How does a small protein grip a surface where oily side chains lie among polar and charged ones? Covering a leucine or methionine releases water favorably, but covering an amide or a charge costs energy unless the binder supplies a partner. A site on the bacterial response regulator PhoB poses this problem, taken on here by a 68-residue helical minibinder. All structures and outcomes below are computed predictions, untested by experiment.

The target sequence is: MSKDAANSKSRKDTILVVEDDRALRNGLAMNLELHGYHVLTASDGEKGMQLAFDARPELIVLDIMLPGWTGLDILEELRKRNENVPVLILSARNTTADKVTGLDLGADDYMAKPFDLPELIARIEVMLRRQRSEERDRPVLSAGELTIDQAARTVEVCGANTSLSAKEFDILCLLAESPGKVFSRETILERVWGWDYDGTARTVDNFVASLRKKLETDRPVRARICTVPRVGYKIEVQLRDGASED

The starting binder is: DDLWRSLEYFVELAFTDEEDRAAAEEFARKMMAEHDDDDDDDDEFLRDFAKRFRKWFKKYRRRRRRRR

Predicted structure:
């Protein structure tokens, strides 16, 4: 069966539209859906703020003139909490104060109403492409003596290549992206094997045991995969003796 | 406010060419005429409209291109 890798990775980008005029909100949402986006809408600033954090859209189209929280208040709060989400401001009037204030508060782009839809779409595409470019450059992860190249899918321990299975590597990456964070066995199963895997938590234990063994060397290694009893696994890196991290 | 205003705005946003807008409005009016006014699920109608509009627009654009 040609499962055209149209696997779970082809999820549409989500755009949040915050606009109090129902006709404009619906008309814009329908146009964005036609262009291949998943669209969430909010009719006021409070709902817009809630969705911005709960749904974590890839881009927000934000009207400044909203009942309750103004669009500028929302923008300011977003930048305090999530500096990466692109925001395109729509404004009914092109007053210099509104335009300057929005861009000064960190909006990525600004358009006046009425606007040209092809231009809006083009600006959205540019902003999304820029964001994806920045996310595509995944760093090499370092954890003590471990060096993990996510793009090449290789790991070195004390400078020596170590051969891991695909699942072992995925577990290591999951843990090493958030050192100190405890992941339950169920979470690891879901993130590495998928939600529909019919094995048991023992599968995770077996792979972690194998992974630990492959990371052992003749030398002390500061990075450790730790069992947190009855909770799960984490990776920790102990700083040696101080202090010479400058 | 009402369903027609949403479709009207959708068309107004999508087209600035008067001929294209008039054709799209005619399509939207046909869709509204086929729709039961007592339907409570405006959101479902709008989603169906968007899907059917996409198919219509592809055909319309080919026809418009040939005339030009």
């Amino acid at each position: 069966m040609s499962k055209d890798a149209a696997n779970s990775k082809s999820r549409k980008d989500t755009i949040l539209v915050v606009e109090d005029d129902r006709a404009l909100r619906n008309g814009l949402a329908m146009n964005l859906e036609l262009h291949g986006y998943h669209v969430l809408t909010a009719s006021d600033g409070e709902k817009g703020m809630q969705l911005a954090f709960d749904a974590r859209p890839e881009l927000i189209v934000l009207d400044i003139m909203l009942p309750g929280w103004t669009g500028l208040d929302i923008l300011e709060e977003l930048r305090k909490r999530n500096e990466n989400v692109p925001v395109l401001i729509l404004s009914a009037r092109n007053t210099t104060a509104d335009k300057v204030t929005g861009l000064d508060l960190g909006a990525d782009d600004y358009m006046a109403k009425p606007f040209d839809l092809p231009e809006l779409i083009a600006r959205i595409e540019v902003m999304l492409r820029r964001q994806r470019s920045e996310e595509r450059d995944r760093p090499v992860l370092s954890a003590g003596e471990l060096t993990i190249d996510q793009a090449a899918r290789t790991v070195e321990v004390c400078g020596a290549n170590t051969s891991l299975s695909a699942k072992e590597f995925d577990i290591l990456c999951l843990l090493a992206e958030s050192p100190g964070k405890v992941f339950s066995r169920e979470t690891i199963l879901e993130r590495v094997w998928g939600w529909d895997y019919d094995g048991t938590a023992r599968t995770v234990d077996n792979f972690v045991a194998s992974l630990r063994k492959k990371l052992e060397t003749d030398r002390p290694v500061r990075a450790r995969i730790c069992t947190v009893p009855r909770v799960g696994y984490k990776i920790e890196v102990q700083l040696r003796d101080g202090a010479s991290e400058d | 406010d009402d369903l027609w205003r949403s479709l009207e705005y959708f068309v107004e946003l999508a087209f600035t060419d008067e001929e294209d807008r008039a054709a799209a409005e005619e399509f939207a009016r046909k869709m509204m005429a086929e729709h039961d006014d007592d339907d409570d699920d405006d959101d479902e109608f709008l989603r169906d409209f968007a899907k059917r509009f996409r198919k219509w627009f592809k055909k319309y654009r080919r026809r418009r291109r040939r005339r030009r």

At the outset, the binder's first helix lies along the target's helical stretch from Ala23 to Leu34, while its third helix touches Arg22, Asn26, Met30 and Leu34. Each mutant carries one replacement in the template, meaning the best design so far, and is compared with it.

Against the starting template, p.Phe53Glu is predicted to leave a poorer binder. The binder's Phe53, on the third helix, rests against the target's Leu34, whereas the glutamate mutant yields no reliable bound structure. A carboxylate is probably a poor substitute for a ring beside a hydrophobic residue.

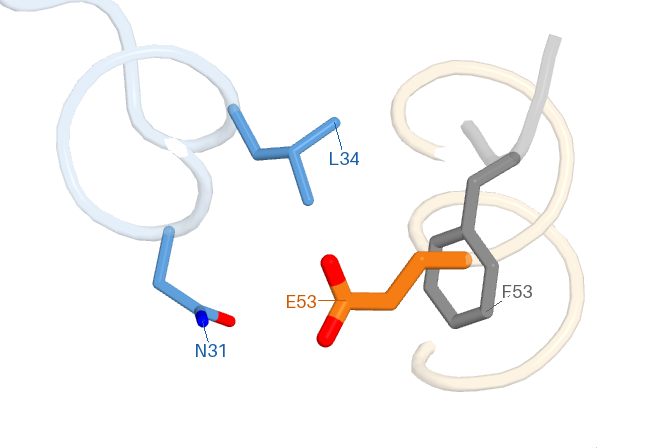
The p.Phe53Glu replacement near target Asn31 and Leu34, with the old side chain gray, the new one orange and target residues blue. Dashes in these pictures mark polar contacts in a single prediction; a bond that most other predictions lack is treated as absent in the text.

The p.Phe53Asn mutant's predicted affinity is lower than the template's. Again the model cannot place the binder with confidence. Asparagine is neutral, so charge alone cannot explain both results; losing the large nonpolar ring is the likelier common cause. Phe53 stays.

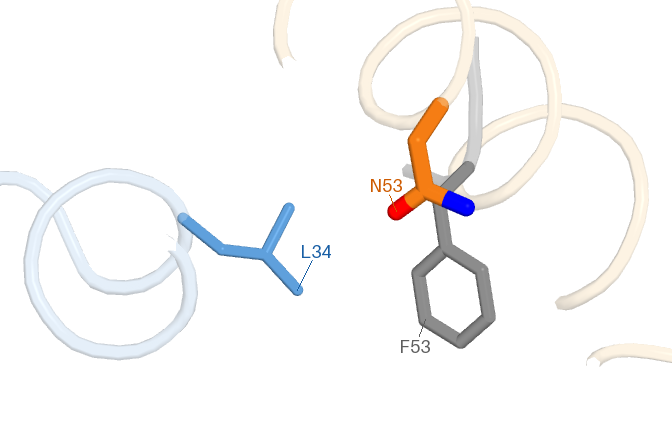
The p.Phe53Asn replacement beside target Leu34.

After p.Tyr9Thr, the predicted affinity is much higher, and this mutant becomes the template. On the first helix, tyrosine and threonine both lie against the target's Ala23 and Leu24, so the contacts do not explain the gain. Perhaps the smaller side chain lets the helices sit together more comfortably.

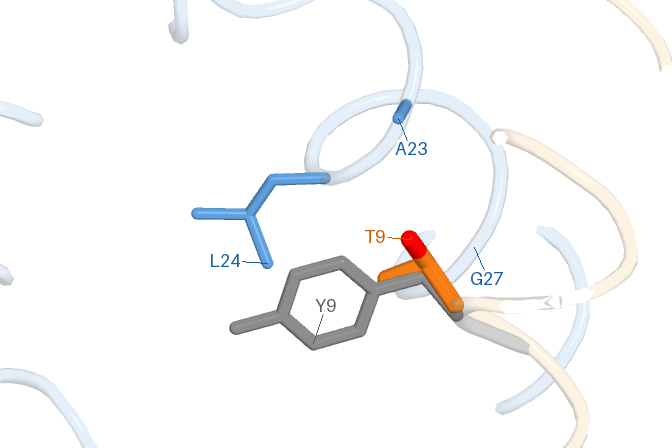
The p.Tyr9Thr replacement with target Ala23, Leu24 and Gly27, the old binder superimposed on the new pose.

Benchmarked against the template, p.Asp2Glu comes out about equal in predicted binding. Near the start of the binder's first helix, either acid only grazes the target's Arg22. The extra methylene adds reach without establishing a firmer contact, and Asp2 is kept.

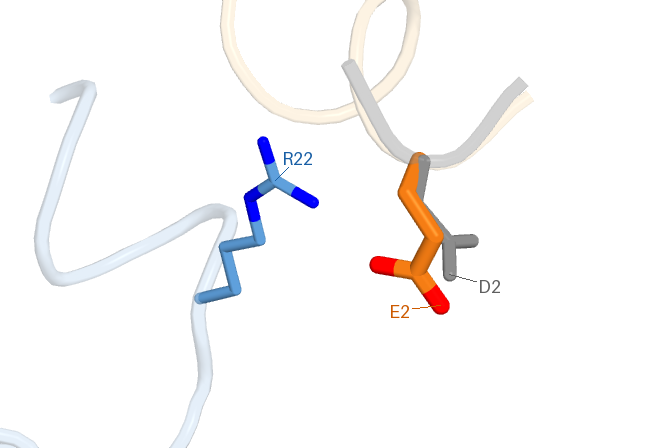
The p.Asp2Glu replacement near target Arg22.

With p.Arg62Lys on the binder, computed affinity roughly matches the template's. Neither side chain at this third-helix position holds on to the target, and the positive charge is conserved. Elsewhere the binder's Asp2 settles against target Arg22, to no evident benefit. The template is unchanged.

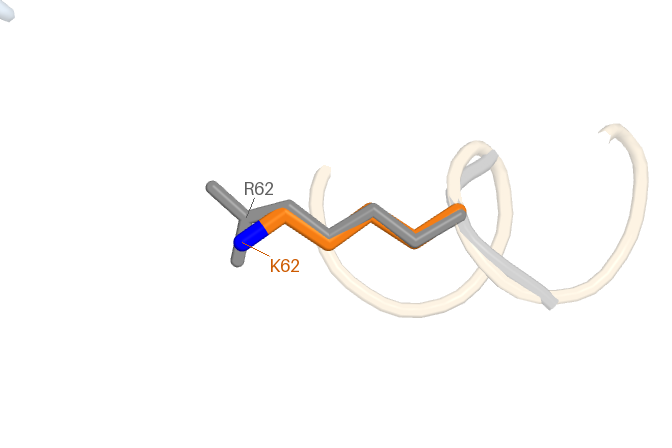
The p.Arg62Lys replacement, with the old binder superimposed on the new pose and no target residue near enough to draw.

Against the template, p.Ala14Leu is predicted to make a better binder. Alanine on the first helix only brushes the target's Asn31 and Leu117, while leucine reaches Trp195, in a loop far along the target's sequence. Covering part of that indole with a nonpolar side chain plausibly supplies the gain. Leu14 is carried forward.

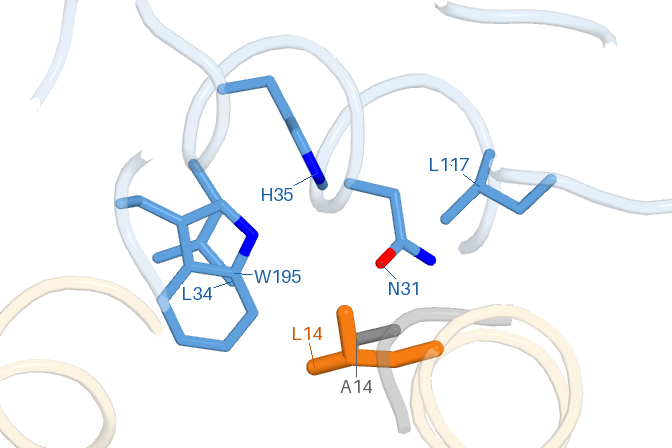
The p.Ala14Leu replacement among target Asn31, Leu34, His35, Leu117 and Trp195.

The p.Ser6Asp mutant's modelled affinity falls below the template's. Serine on the first helix touches and hydrogen-bonds to the target's Asn26. Aspartate keeps both interactions and adds a salt bridge to Arg22. Farther off, the binder's Arg61 pairs with target Asp196, but it and Arg65 let go of Asp198. The larger side chain may shift the binder enough to outweigh its new ion pairs, and Ser6 stays.

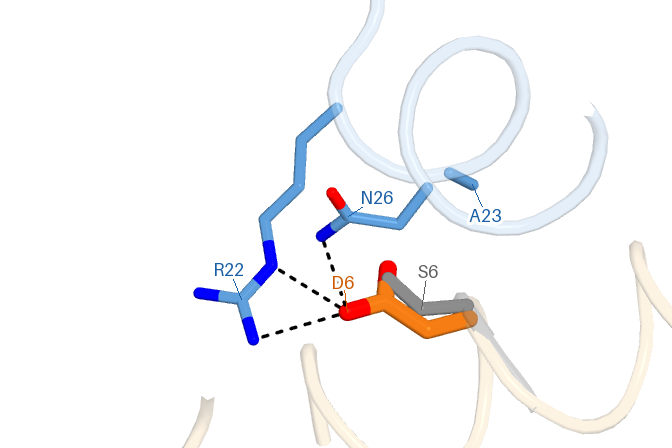
The p.Ser6Asp replacement with target Arg22, Ala23 and Asn26.

After p.Leu3Phe, the expected affinity is much lower. The binder's Leu3 scarcely reaches the target's Arg22, whereas phenylalanine presses against it. Rings often pair well with arginine, but here the binder's Arg61 and Arg65 again lose target Asp198. Added bulk at this end of the first helix may disturb distant contacts, and the replacement is dropped.

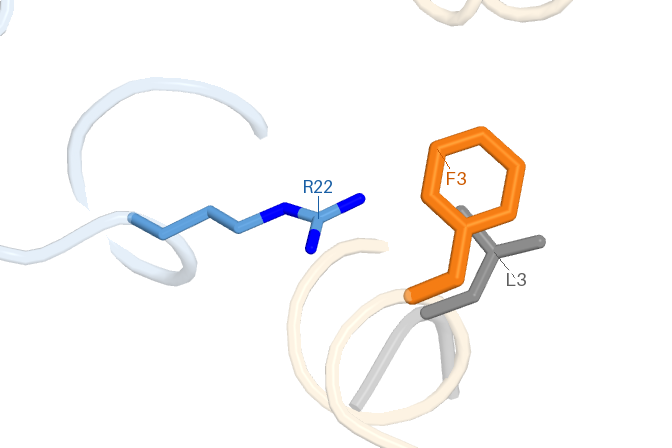
The p.Leu3Phe replacement beside target Arg22.

Benchmarked against the template, p.Ala50Leu comes out ahead in predicted binding. Alanine on the third helix makes no lasting contact, while leucine covers the target's Met30 and Leu34. The binder's Phe53 gives up its contact with Leu34, and Arg54 and Arg65 lose hydrogen bonds to the target backbone. Filling space over the hydrophobic patch apparently more than compensates, and Leu50 joins the template.

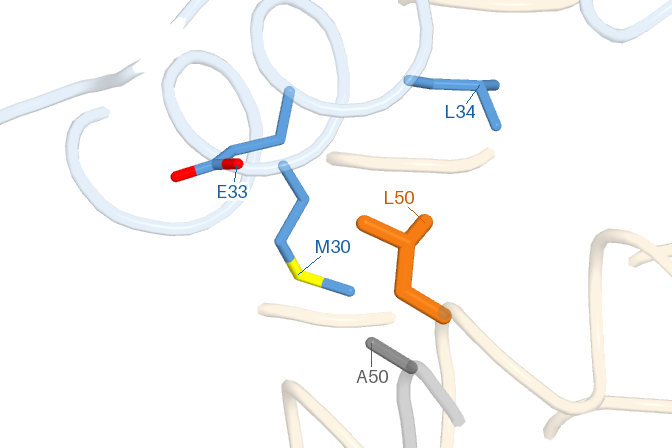
The p.Ala50Leu replacement with target Met30, Glu33 and Leu34.

With p.Leu46Arg on the binder, predicted affinity stays about level. Leucine on the third helix touches the target's Asn26 and Met30; arginine keeps only Met30, perhaps through its aliphatic stem. The binder's Phe53 regains Leu34, while other contacts lapse, including the salt bridge from binder Lys58 to target Glu186. The position seems tolerant, but Leu46 is retained.

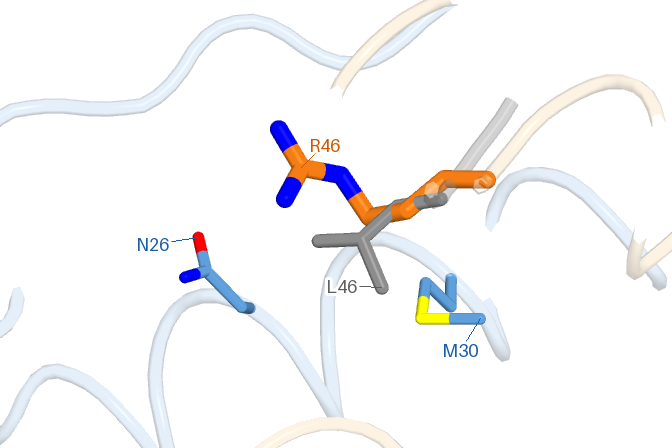
The p.Leu46Arg replacement beside target Asn26 and Met30.

Against the template, p.Asp42Glu is predicted to leave binding essentially unchanged. The binder's Asp42, on the third helix, paired with target Arg22 in the starting design but no longer does so steadily. The longer glutamate restores that salt bridge. An exposed ion pair often barely repays the cost of displacing water, which may be the case here. Asp42 stays.

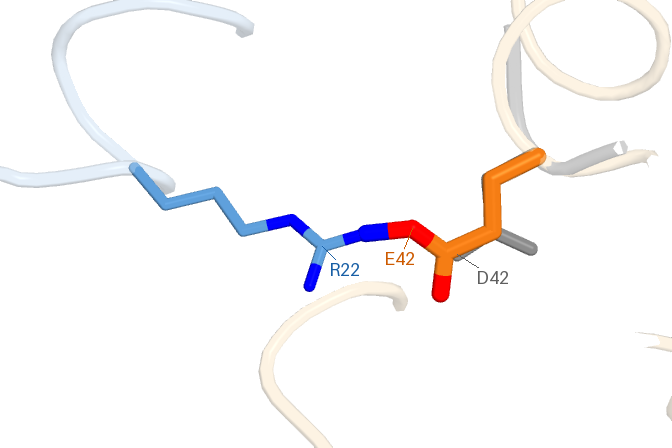
The p.Asp42Glu replacement near target Arg22.

The p.Lys51Glu mutant's computed affinity is about the same as the template's. Neither residue at this third-helix position engages the target consistently, which probably explains why even a charge reversal matters so little. The template keeps Lys51.

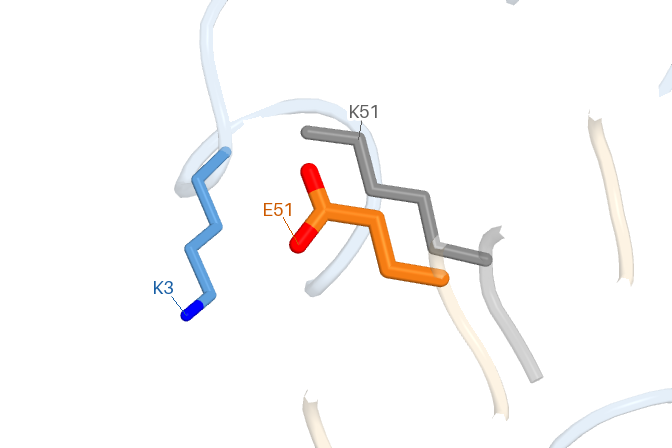
The p.Lys51Glu replacement with target Lys3.

After p.Leu14Ser, the predicted affinity is lower. In the current template, the binder's Leu14 lies against both Leu34 and Trp195 of the target. Serine exchanges these for a hydrogen bond to Asn31, and the binder's Thr9 loses contact with target Gly27. Taken with the alanine comparison, this suggests that the position needs nonpolar reach, so leucine remains.

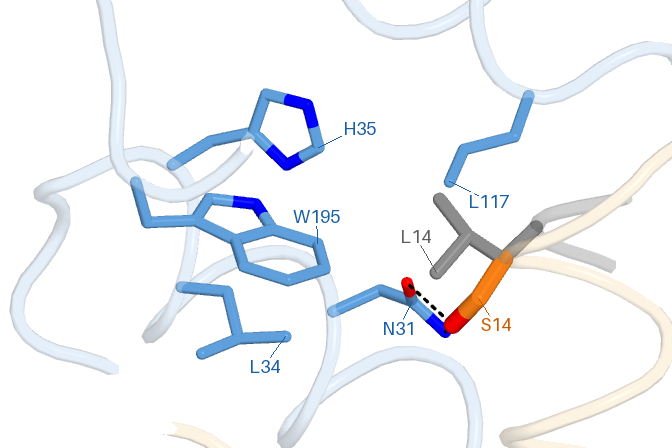
The p.Leu14Ser replacement among target Asn31, Leu34, His35, Leu117 and Trp195.

Benchmarked against the template, p.Leu7Glu falls far behind in predicted binding and is discarded. Leucine on the first helix sits against the target's Met30, which glutamate hardly touches. The binder's Arg54 and Lys58 also lose their bonds to the target's Glu33 backbone and Glu186, respectively. A carboxylate probably favors water over the methionine, loosening the interface around it.

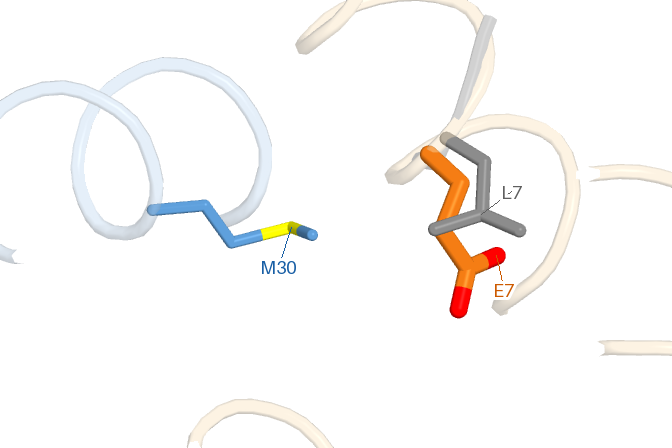
The p.Leu7Glu replacement beside target Met30.

With p.Thr9Val on the binder, modelled affinity is roughly matched to the template's. The two side chains have nearly the same shape, and both fit against the target's Ala23, Leu24 and Gly27. The hydroxyl therefore seems dispensable, and the earlier gain over tyrosine more likely reflects compactness. Thr9 is kept.

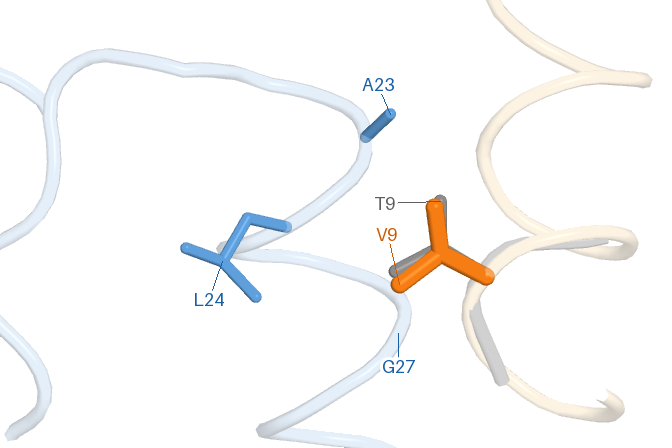
The p.Thr9Val replacement with target Ala23, Leu24 and Gly27.

Against the template, p.Arg61Phe is predicted to give a poorer binder. Arginine on the third helix lies against the target's Asp198, but phenylalanine finds no stable partner. The binder's Leu14 and Phe57 both lose target Trp195, and Phe57 loses Asp196 too. A positive side chain presumably suits this acidic loop and helps hold its neighbors in place. Arg61 stays.

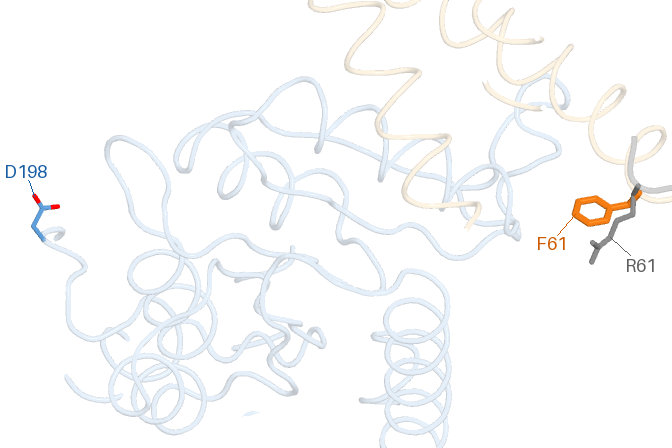
The p.Arg61Phe replacement near target Asp198.

The p.Ser6Asn mutant's predicted affinity is far below the template's. Asparagine still touches the target's Asn26 but loses serine's hydrogen bond. Both larger residues tried here fare worse than serine, and the one lacking that bond suffers more, suggesting that size and bonding geometry each matter. Serine is retained.

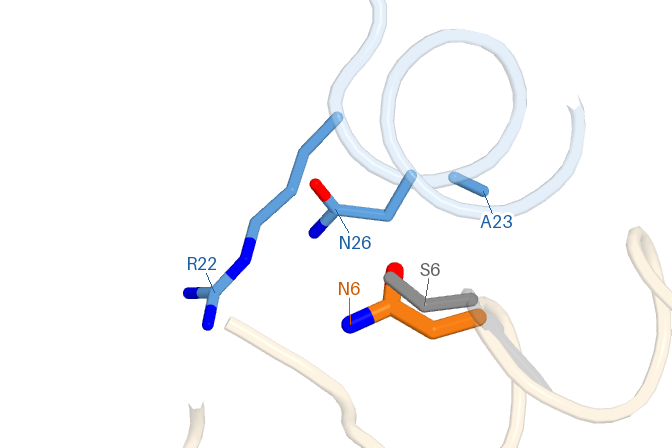
The p.Ser6Asn replacement with target Arg22, Ala23 and Asn26.

After p.Phe10Ile, the expected affinity is much lower. The binder's Phe10, on the first helix, spans the target's Met30, Asn31 and Leu34, and its backbone hydrogen-bonds to Asn31. With isoleucine, no trustworthy complex emerges. Hydrophobicity alone seems insufficient, perhaps because a shorter, branched side chain cannot cover the same surface as the ring. Phe10 stays.

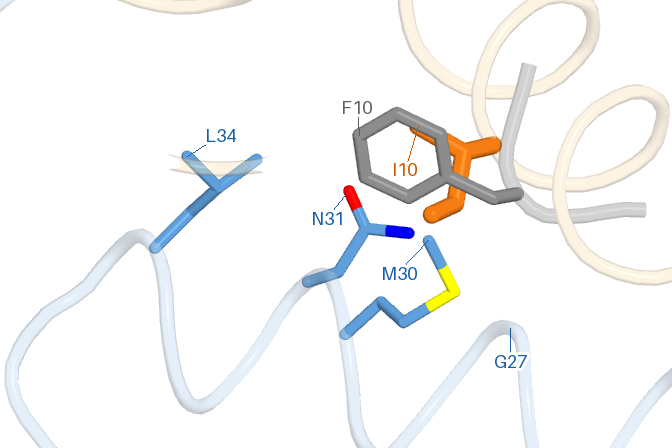
The p.Phe10Ile replacement with target Gly27, Met30, Asn31 and Leu34.

The best design overall combines p.Tyr9Thr, p.Ala14Leu and p.Ala50Leu. It is predicted to bind far better than the starting design, with a confidently modelled interface.

Its sequence is: DDLWRSLETFVELLFTDEEDRAAAEEFARKMMAEHDDDDDDDDEFLRDFLKRFRKWFKKYRRRRRRRR

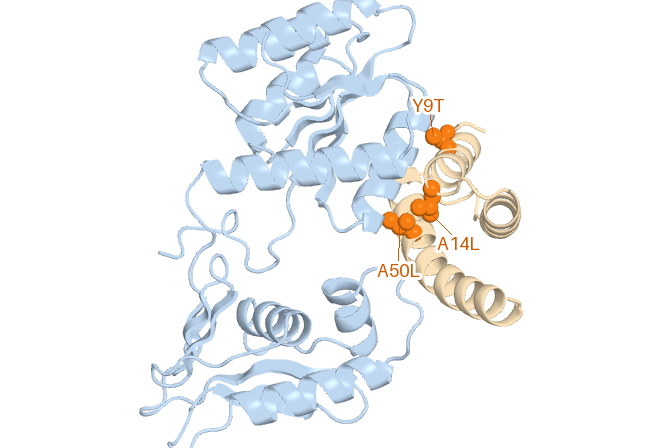
The final complex, with the target pale blue, the binder pale orange and side chains that differ from the start shown as orange spheres.

The predictions favor, above all, a well-fitted nonpolar cover for the target's Met30 and Leu34, extending to Trp195. On the binder, that means phenylalanine at position 10 and leucines at 7, 14 and 50. Phenylalanine is also preferred over the polar residues tried at 53, although that was tested only in the starting design.

Along the target's Ala23 to Gly27, the predictions favor small side chains: threonine or valine at binder position 9, and serine at 6 to hydrogen-bond with Asn26. They also favor arginine at 61, facing Asp198. It belongs to a basic stretch of the binder in which Arg54, Lys58 and Arg65 form salt bridges to the target's Glu186, Glu190 and Asp198, though those residues were never replaced. Binder positions 2, 42, 46, 51 and 62 tolerate the replacements tried.

The changes to avoid, on these predictions, are extra bulk at binder positions 3, 6 and 9, polar side chains at 7, 14 and 53, and loss of the ring at 10 or the arginine at 61. New contacts with the target's Arg22 bring no predicted gain in any mutant, whereas reaching its uncovered hydrophobic surface does.